Designing a Minibinder Against a Bacterial Cytochrome c

The target is cytochrome c from a Gemmatimonadales bacterium.

Target sequence: MSASRAKFLIPGALLLTLGLTACDSGMDEAALEARLGEMQAELEDRFTPGLHTLMVDLGVRHANLWFAGEAGNWPLADYMVHELEELVEEIEELHPMYREIRVAELIGEMTHPAIEDLEDAVDAGDLAAFQRAYDDLTVACNACHIASDKAELVIQRPTAPVSTNLRFTPER

Starting minibinder: MIEEKIKKLKIDLDKVEKLPVGSAIRFSNDDGLIVYAFKNKEGFAVFAYDRDENPDTLYPYKARKEGDKLVLEEEEKV

A model of the two together, with the target as the first chain:
């Protein structure tokens, strides 16, 4: 199970079991549903990954994507663009705010155009378009970091893959 | 030059003024210019990016309102 959005939470079967016994004790249905909802929300809050953790993962995906495209391994690049987009959407869902920063609005506004261009370049197998869209995405990362008072976090084209045991070169 | 591209950019002042604090808007044109305007409590932080000539550089600008226009003034590069 993935640690990010996985159901590591205390099993819902435990919550359901408590609900059944509460019905036997005379608790009304509305009060029981409210109690179950509160317990579920508390569990989800405790197990939600922090924004920093998700950004570290996003950095891994950003770095590995470059080497898939540079090698012309378009099936791998396609997988990696999709995974990167899913993580961006997860960040938008789990951390819509960071202090006064509207993270969901910023990351969506900054990255979605570049991600769409990446998808198009990968679908076309177009290395020049891929590199262009990758640079656009990298600049978008930095624009959001500057806006969030994190200008010391400067993202660049990577110099080495993070997943050193992943084969980036295609079979042919 | 990026400065000349910025002078040609039309910014919808109504959209910019309606931005909530902590959000941003992206403007682009067909000259390869991309501009990010970030709303904070003190006003706007503006950055421009020329994807054709300087694809790895964000240029900071100050923004101020003159009537119904948003005027971008160059800052020293940090």
């Amino acid at each position: 199970m993935s640690a990010s959005r996985a159901k590591f939470l205390i099993p819902g079967a435990l919550l359901l079991t408590l609900g059944l016994t509460a019905c036997d004790s005379g608790m009304d249905e509305a009060a029981l549903e409210a109690r179950l909802g509160e317990m579920q929300a508390e569990l989800e809050d405790r197990f939600t990954p922090g924004l920093h953790t998700l950004m570290v993962d996003l950095g891994v995906r950003h770095a590995n994507l470059w080497f898939a495209g540079e090698a012309g391994n378009w099936p791998l690049a396609d997988y990696m663009v999709h995974e990167l987009e899913e993580l961006v959407e997860e960040i938008e869902e789990l951390h819509p705010m960071y202090r006064e920063i509207r993270v969901a609005e910023l990351i969506g506004e900054m990255t979605h155009p570049a991600i769409e261009d990446l998808e198009d370049a990968v679908d076309a197998g177009d290395l020049a378009a891929f590199q262009r869209a990758y640079d656009d995405l990298t600049v978008a990362c930095n624009a959001c970091h500057i806006a969030s008072d994190k200008a010391e976090l400067v993202i660049q084209r990577p110099t080495a893959p993070v997943s050193t045991n992943l084969r980036f070169t295609p079979e042919r | 030059m990026i400065e000349e591209k910025i002078k040609k950019l039309k910014i919808d002042l109504d959209k910019v003024e309606k931005l909530p604090v902590g959000s941003a808007i992206r403007f682009s044109n067909d000259d390869g210019l991309i501009v990010y305007a970030f709303k904070n409590k003190e006003g706007f932080a503006v950055f421009a990016y020329d994807r054709d000539e300087n694809p790895d550089t964000l240029y900071p600008y100050k923004a101020r309102k003159e009537g119904d226009k948003l005027v971008l003034e160059e800052e020293e590069k940090v």

Every structure and every binding effect described here is computed, not measured.

1. Q: The starting design is the first reference. Its Phe38, on strand 2, packs on target residues Met110, Ala143 and Ala147. What does the edit Phe38Gln do?
A: Predicted binding is essentially unchanged, so the reference stays as it is. Gln38 still packs on the target's Ala147 and its side chain hydrogen-bonds to that residue's backbone, but contact with Met110 and Ala143 goes. The new polar bond may roughly offset the lost greasy packing.

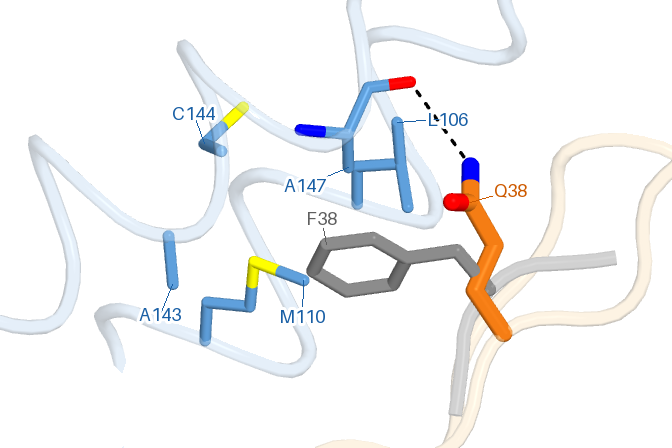
Close-up of Phe38Gln, old side chain gray, new one orange, and target residues including Met110, Ala143 and Ala147 blue. Throughout, dashed lines are the polar contacts of just the one model drawn; the text goes by what most predictions agree on, which may be fewer bonds.

2. Q: Two loop edits come together, Glu53Asp and Asp56Asn. Glu53 has no steady target contact, and Asp56 only grazes the target's Val139. Does the pair matter?
A: It outperforms the reference in silico and replaces it. Asp53 still touches nothing steadily, while Asn56 lies lightly against target residues Asp135, Val139 and Arg157. Elsewhere, the binder's Tyr36 gains a side-chain hydrogen bond to the backbone of the target's Met110. Removing a negative charge near Asp135 may help, but the two edits cannot be separated.

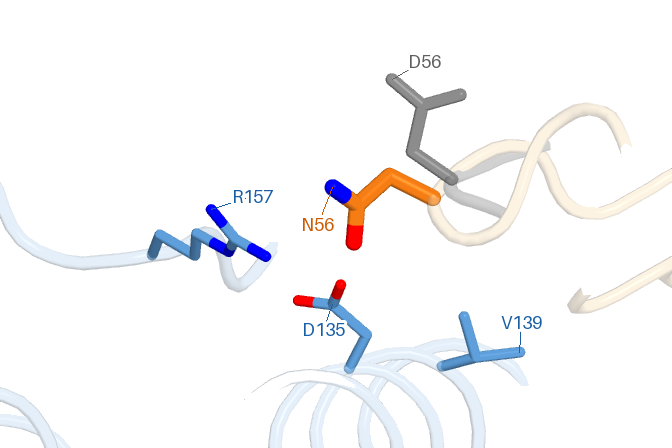
Close-up of Asp56Asn with target residues Asp135, Val139 and Arg157.

3. Q: Pro60 sits on strand 4 without a steady target contact. What follows from Pro60Val?
A: The calculation favors this variant, which becomes the reference. Val60 now packs on the target's Ile146, although the binder's Ala24 and Tyr36 each lose a contact, with Leu106 and Ala143 respectively. A nonpolar side chain meeting another nonpolar one is a likely source of the gain.

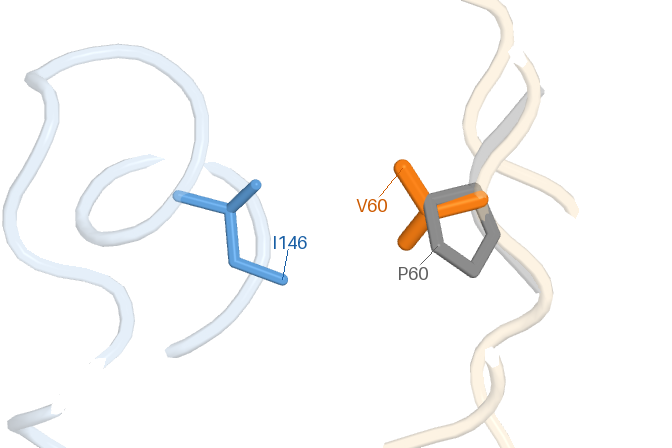
Close-up of Pro60Val with target residue Ile146.

4. Q: Three strand edits arrive at once: Tyr36Phe, Phe47Asn and Tyr49Ile. Tyr36 packs on the target's Met110 and hydrogen-bonds to its backbone, Phe47 packs on Ala143, Ile146 and Ala147, and Tyr49 packs on Val139 and Asp136, with a hydrogen bond to the latter. How does the variant fare?
A: It is expected to reduce affinity greatly, and the reference is kept. Phe36 and Ile49 retain packing on Met110 and Val139 but lose both hydrogen bonds, and Asn47 merely brushes Ala143. Lost polar bonds and lost greasy contact probably both count, in shares this variant cannot reveal.

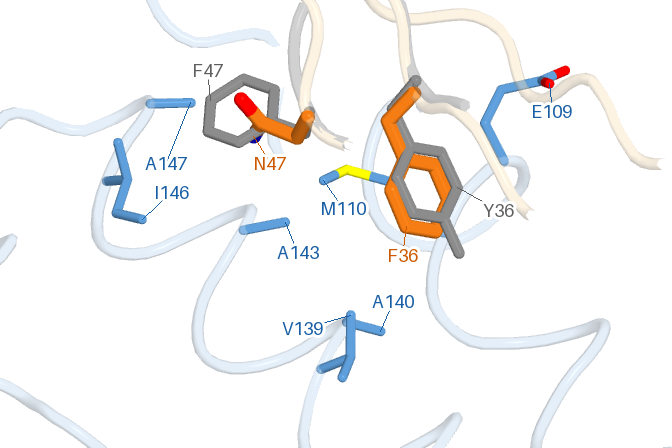
Close-up of Tyr36Phe and Phe47Asn with target residues including Met110, Ala143, Ile146 and Ala147.

5. Q: In the present reference, Phe38 packs on the target's Ile101, Leu106 and Ala147. Would Phe38Leu, still nonpolar but smaller, serve as well?
A: It underperforms in silico by a wide margin, so the reference stands. Leu38 keeps Leu106 and Ala147 but not Ile101, and the binder's Lys41 no longer packs on the target's Glu100. These losses explain the drop only partly, since glutamine at this position was roughly neutral in the starting design.

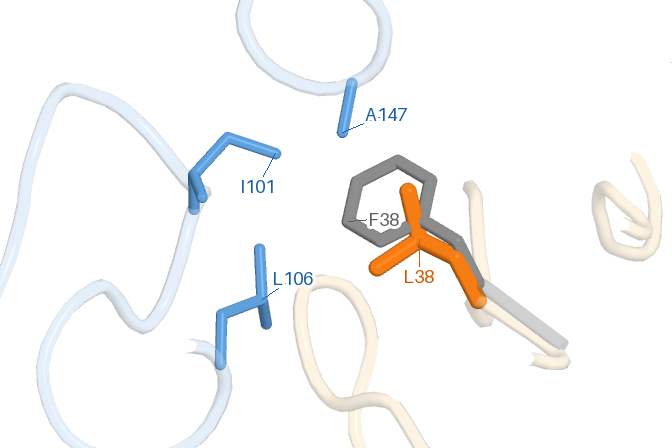
Close-up of Phe38Leu with target residues Ile101, Leu106 and Ala147.

6. Q: Now Tyr36Gln, Phe38Ile and Arg51Phe are combined. Tyr36 and Phe38 hold the contacts already described, while Arg51, in a loop, forms a salt bridge with the target's Asp136 and also packs on Arg132, a like charge. What happens?
A: Predicted binding is sharply reduced, and the reference does not change. The model cannot place this binder reliably, so no new contacts can be read. Losing the positive charge that pairs with Asp136 is one plausible cost among the three edits.

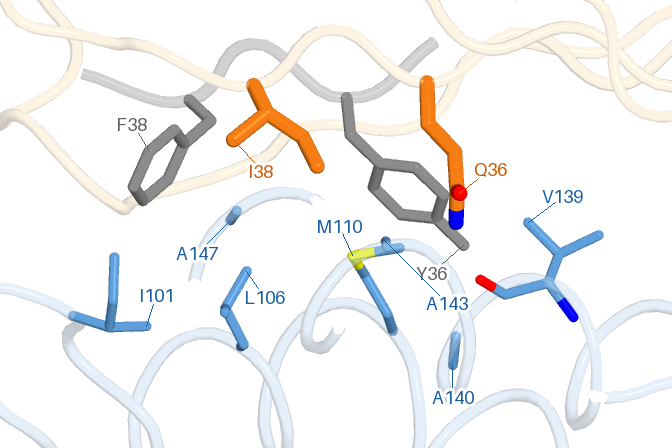
Close-up of Tyr36Gln and Phe38Ile with target residues including Ile101, Leu106, Met110 and Ala147.

7. Q: Gly22, on strand 1, shares a backbone-to-backbone hydrogen bond with the target's Arg102. Leu58, on strand 4, packs on Val139, Asn142 and Ala143. What comes of Gly22Tyr with Leu58Val?
A: The calculation strongly disfavors the pair, and the reference is retained. Again the predicted placement is too uncertain to read contacts from. A bulky tyrosine where there was no side chain may crowd the site, but the edit at Leu58 could share the blame.

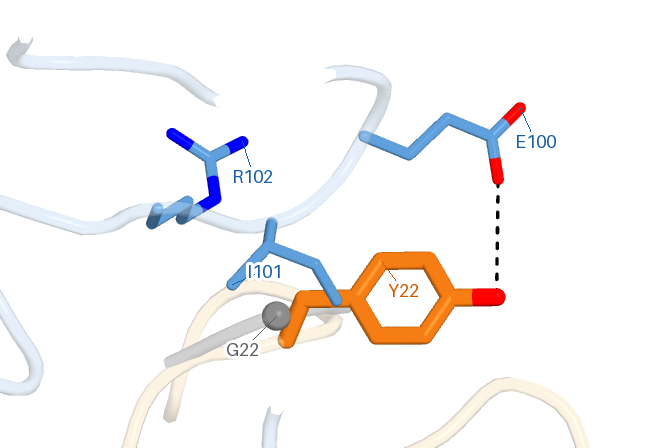
Close-up of Gly22Tyr with target residues Glu100, Ile101 and Arg102.

8. Q: Leu58 is next edited alone, to a larger aromatic residue: Leu58Phe. Is more surface better here?
A: Affinity is expected to fall, so the reference remains. Phe58 keeps all three of leucine's target contacts and adds Ile146, yet the binder's Arg51 stops packing on Asp136. The extra bulk may disturb its surroundings; the count of greasy contacts alone would suggest the opposite result.

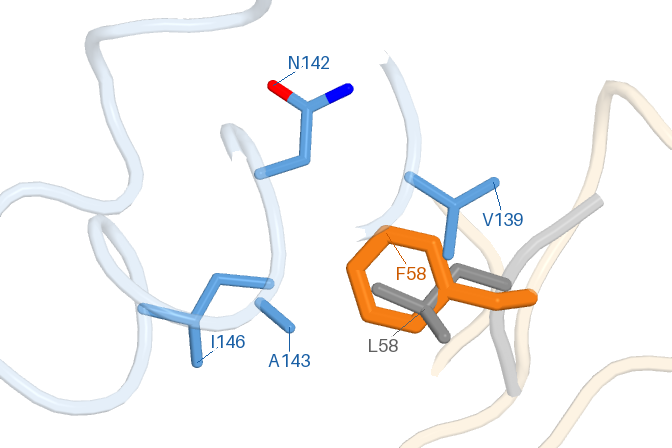
Close-up of Leu58Phe with target residues Val139, Asn142, Ala143 and Ile146.

9. Q: Phe27Tyr on strand 1 is joined by two loop edits, Asp31Glu and Asp52Asn. None of the three original residues has a steady target contact. Can such edits shift the prediction?
A: They can: predicted binding is improved, and this variant is the new reference. The new residues make no steady contact either, but the binder's Val21 now packs on the target's Glu100 and Tyr36 on Ala143. The contacts do not show how the edits bring this about, or which one matters.

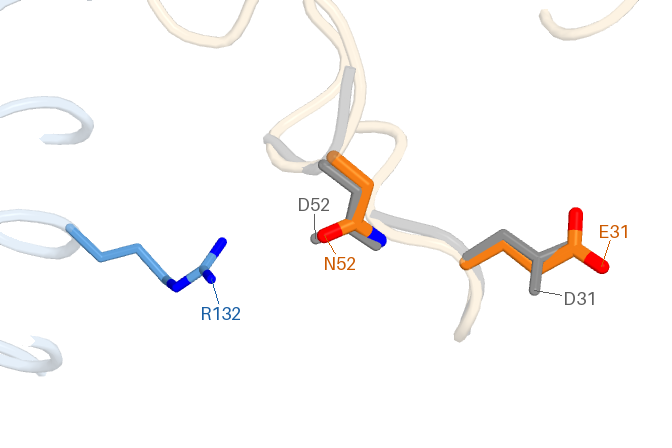
Close-up of Asp52Asn and Asp31Glu with target residue Arg132.

10. Q: Consider Ala24Leu, Phe38Tyr and Leu58Arg together. Ala24, on strand 1, lightly touches the target's Leu106, Glu109 and Met110; Phe38 and Leu58 pack as before. Where does this lead?
A: To a variant far below the reference in silico, which is therefore not carried forward. Leu24 packs on Leu106 and Met110, Tyr38 keeps only Ala147, and Arg58 reaches Asn142 and Val154 while giving up Val139 and Ala143. Putting a charge in place of a nonpolar side chain probably hurts, though the edits are not isolated.

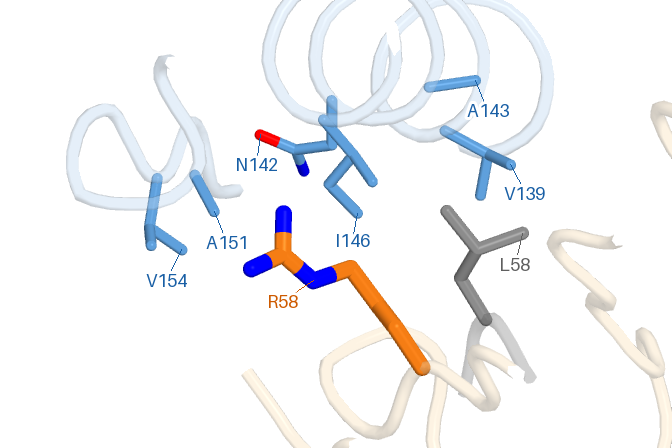
Close-up of Leu58Arg with target residues including Val139, Asn142, Ala143 and Val154.

11. Q: Tyr36 now packs on the target's Met110 and Ala143 and hydrogen-bonds to the Met110 backbone, while Phe47, on strand 3, packs on Met110, Ala143, Ile146 and Ala147. What if they become Tyr36Ile and Phe47Tyr?
A: A large loss of affinity is expected, leaving the reference in place. Ile36 holds only Met110 and has no hydrogen bond; Tyr47 keeps everything except Met110. Isoleucine cannot make the polar contact that tyrosine made, a likely part of the cost.

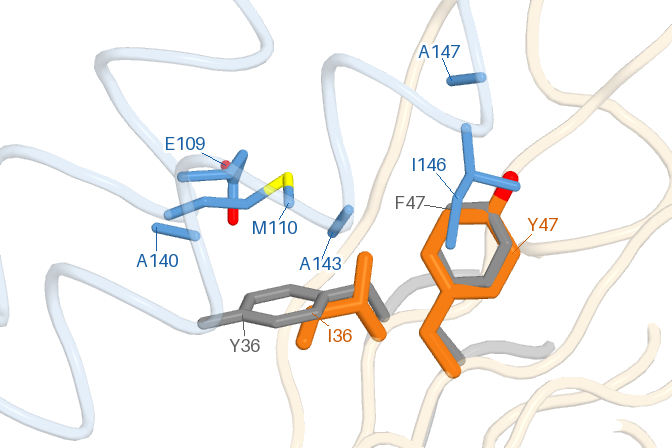
Close-up of Phe47Tyr and Tyr36Ile with target residues including Met110, Ala143, Ile146 and Ala147.

12. Q: Leu58Phe returns, this time in the newer reference, where Leu58 still packs on the target's Val139, Asn142 and Ala143. Does the changed background alter the answer?
A: The edit is disfavored again, now heavily, and the reference holds. Phe58 gains Ile146 but loses Asn142, and the binder's Tyr49 loses both its packing on Asp136 and its hydrogen bond there. As before, the larger ring seems to cost more around it than it gains.

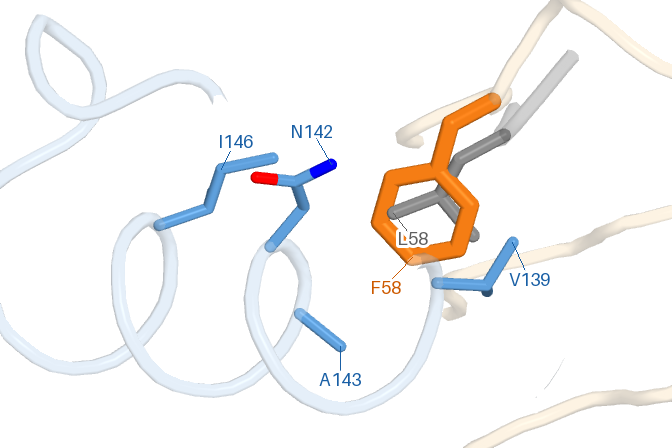
Close-up of Leu58Phe with target residues Val139, Asn142, Ala143 and Ile146.

13. Q: Arg26, on strand 1, makes a backbone hydrogen bond to the target's Glu109 and packs on Pro113. It changes in Arg26Leu, alongside Tyr36Phe and Arg51Ile. What is the effect?
A: Predicted binding drops steeply, so the reference carries on. The model offers no dependable placement, hence no new contacts. Two positive charges vanish from a binder facing acidic target residues, which may contribute, but no single edit can be held responsible.

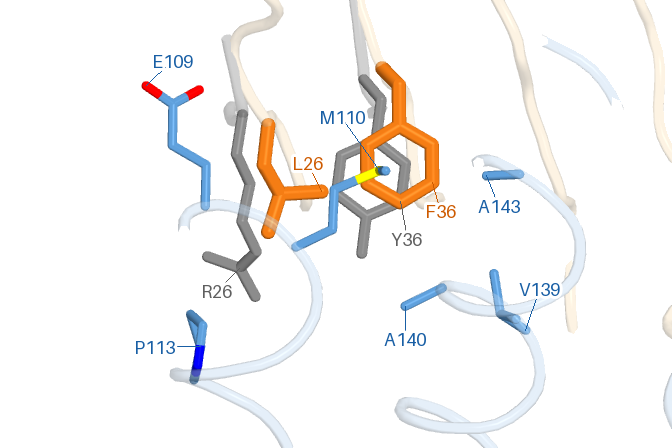
Close-up of Tyr36Phe and Arg26Leu with target residues including Glu109, Met110 and Pro113.

14. Q: Ala24 has only light contact with the target's Leu106, Glu109 and Met110. Would the longer side chain of Ala24Met make better use of them?
A: This variant is strongly disfavored, and the reference is unchanged. Met24 does pack on all three and gains a backbone hydrogen bond to Glu105, but the binder's Arg26 loses its own backbone bond to Glu109. The added size may cost more than the new contacts repay.

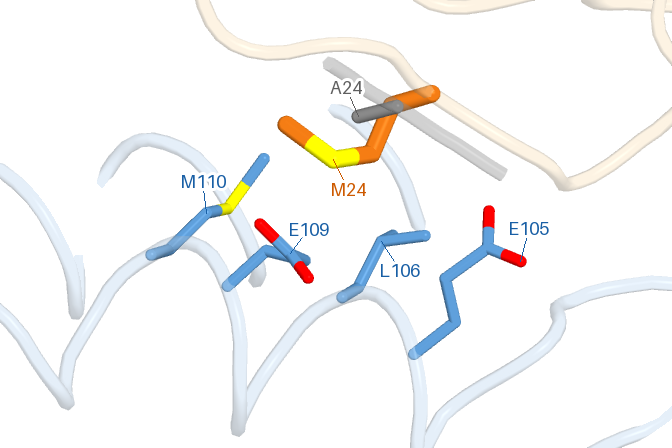
Close-up of Ala24Met with target residues Glu105, Leu106, Glu109 and Met110.

15. Q: Val21Ser, Tyr36Arg and Asn52Val are made together. Val21, in a loop, packs on the target's Glu100 and makes a backbone hydrogen bond to Arg102; Tyr36 is as before; Asn52 touches nothing steadily. What does the calculation say?
A: Much weaker binding is predicted, and the reference survives. No trustworthy placement emerges. A charged arginine is a poor match for the largely nonpolar spot beside Met110 and Ala143, a possible but unisolated cause.

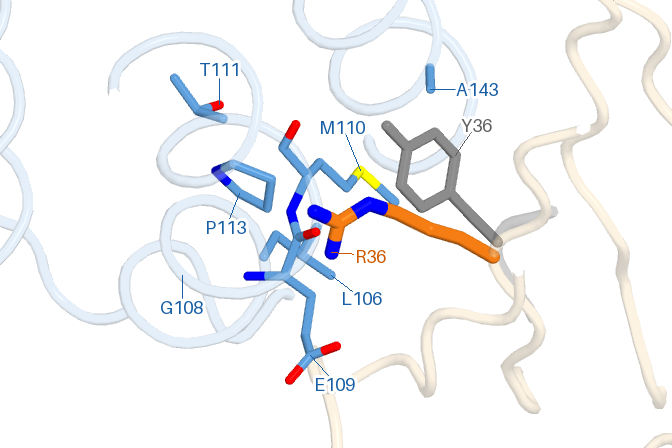
Close-up of Tyr36Arg, laid onto the earlier design's pose, with target residues including Met110 and Ala143.

16. Q: Pro55, in a loop, barely meets the target's Val139. What does Pro55Gln bring?
A: The variant is favored and becomes the reference. Gln55 itself has no steady target contact. Its neighbors change instead: Arg51 adds a salt bridge with the target's Asp117, and Asn56 hydrogen-bonds to Arg132 and Asp135, while Phe47 loses Met110. The new polar contacts plausibly outweigh that loss.

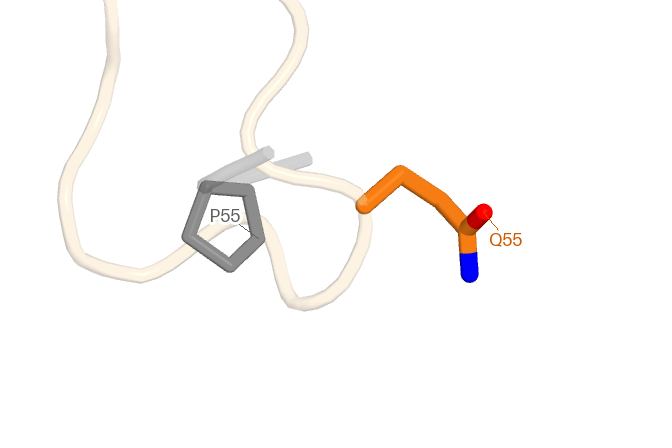
Close-up of Pro55Gln, the old binder laid onto the new pose, with no target residue close enough to be drawn.

17. Q: Leu58 still packs on the target's Val139, Asn142 and Ala143. Leu58Ile keeps the size and the greasy character and alters only the branching. Is that close enough?
A: Not by this calculation, which puts the variant below the reference. Ile58 trades Ala143 for Ile146, Arg51 loses its salt bridge with Asp117, and Asn56 loses its hydrogen bond to Arg132. Since polarity is the same, side-chain shape is the likelier reason.

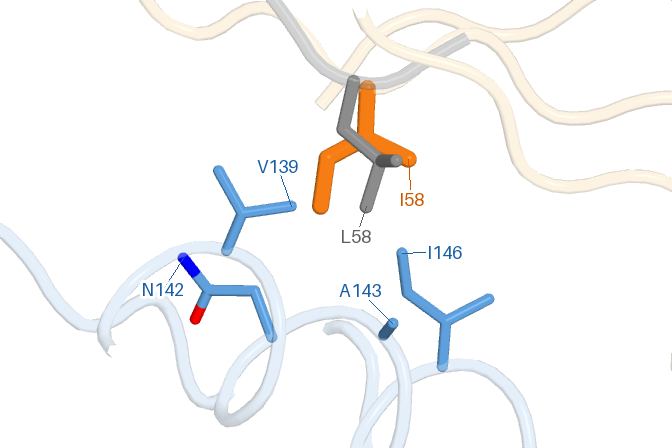
Close-up of Leu58Ile with target residues Val139, Asn142, Ala143 and Ile146.

The last reference, carrying Phe27Tyr, Asp31Glu, Asp52Asn, Glu53Asp, Pro55Gln, Asp56Asn and Pro60Val, is the best design overall, with predicted binding far better than the start.

Final design: MIEEKIKKLKIDLDKVEKLPVGSAIRYSNDEGLIVYAFKNKEGFAVFAYDRNDNQNTLYVYKARKEGDKLVLEEEEKV

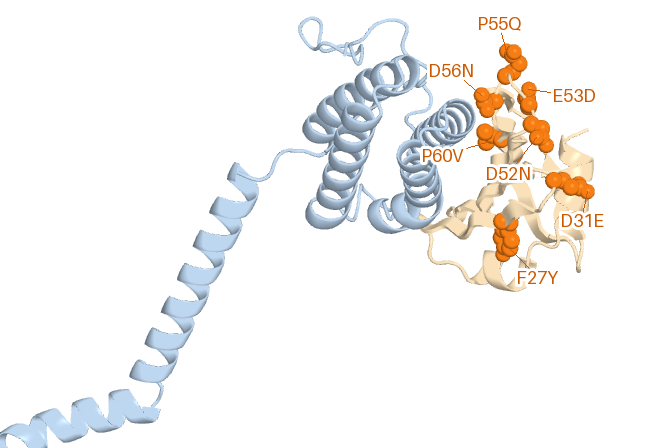
The whole final complex, target pale blue and binder pale orange, with the side chains that differ from the start as orange spheres.

What does this target want from a binder? The predictions favor a nonpolar center with charged and polar residues around it. In the center, Leu58 is the clearest case: phenylalanine and isoleucine both lose when tested alone, so leucine's own shape seems to suit Val139, Asn142 and Ala143. Val60 adds useful packing on Ile146. Phe38 is better kept than changed to leucine, though glutamine was neutral in the starting design, so the need for an aromatic ring there is unsettled. Tyr36, Phe47 and Tyr49 also look worth keeping, but they were only ever changed in combinations.

At the edge, the predictions favor a positive Arg51 facing Asp117 and Asp136, and an uncharged polar Asn56 near Arg132 and Asp135; here too the evidence is partly from combined edits. Pro55Gln helps on its own without touching the target steadily, a reminder that loop residues can act through their neighbors. On strand 1, a small Ala24 is preferred to methionine, and leaving Gly22 without a side chain seems prudent. What to avoid, on these predictions, is bulk added merely to gain contacts, and charge placed against the nonpolar center.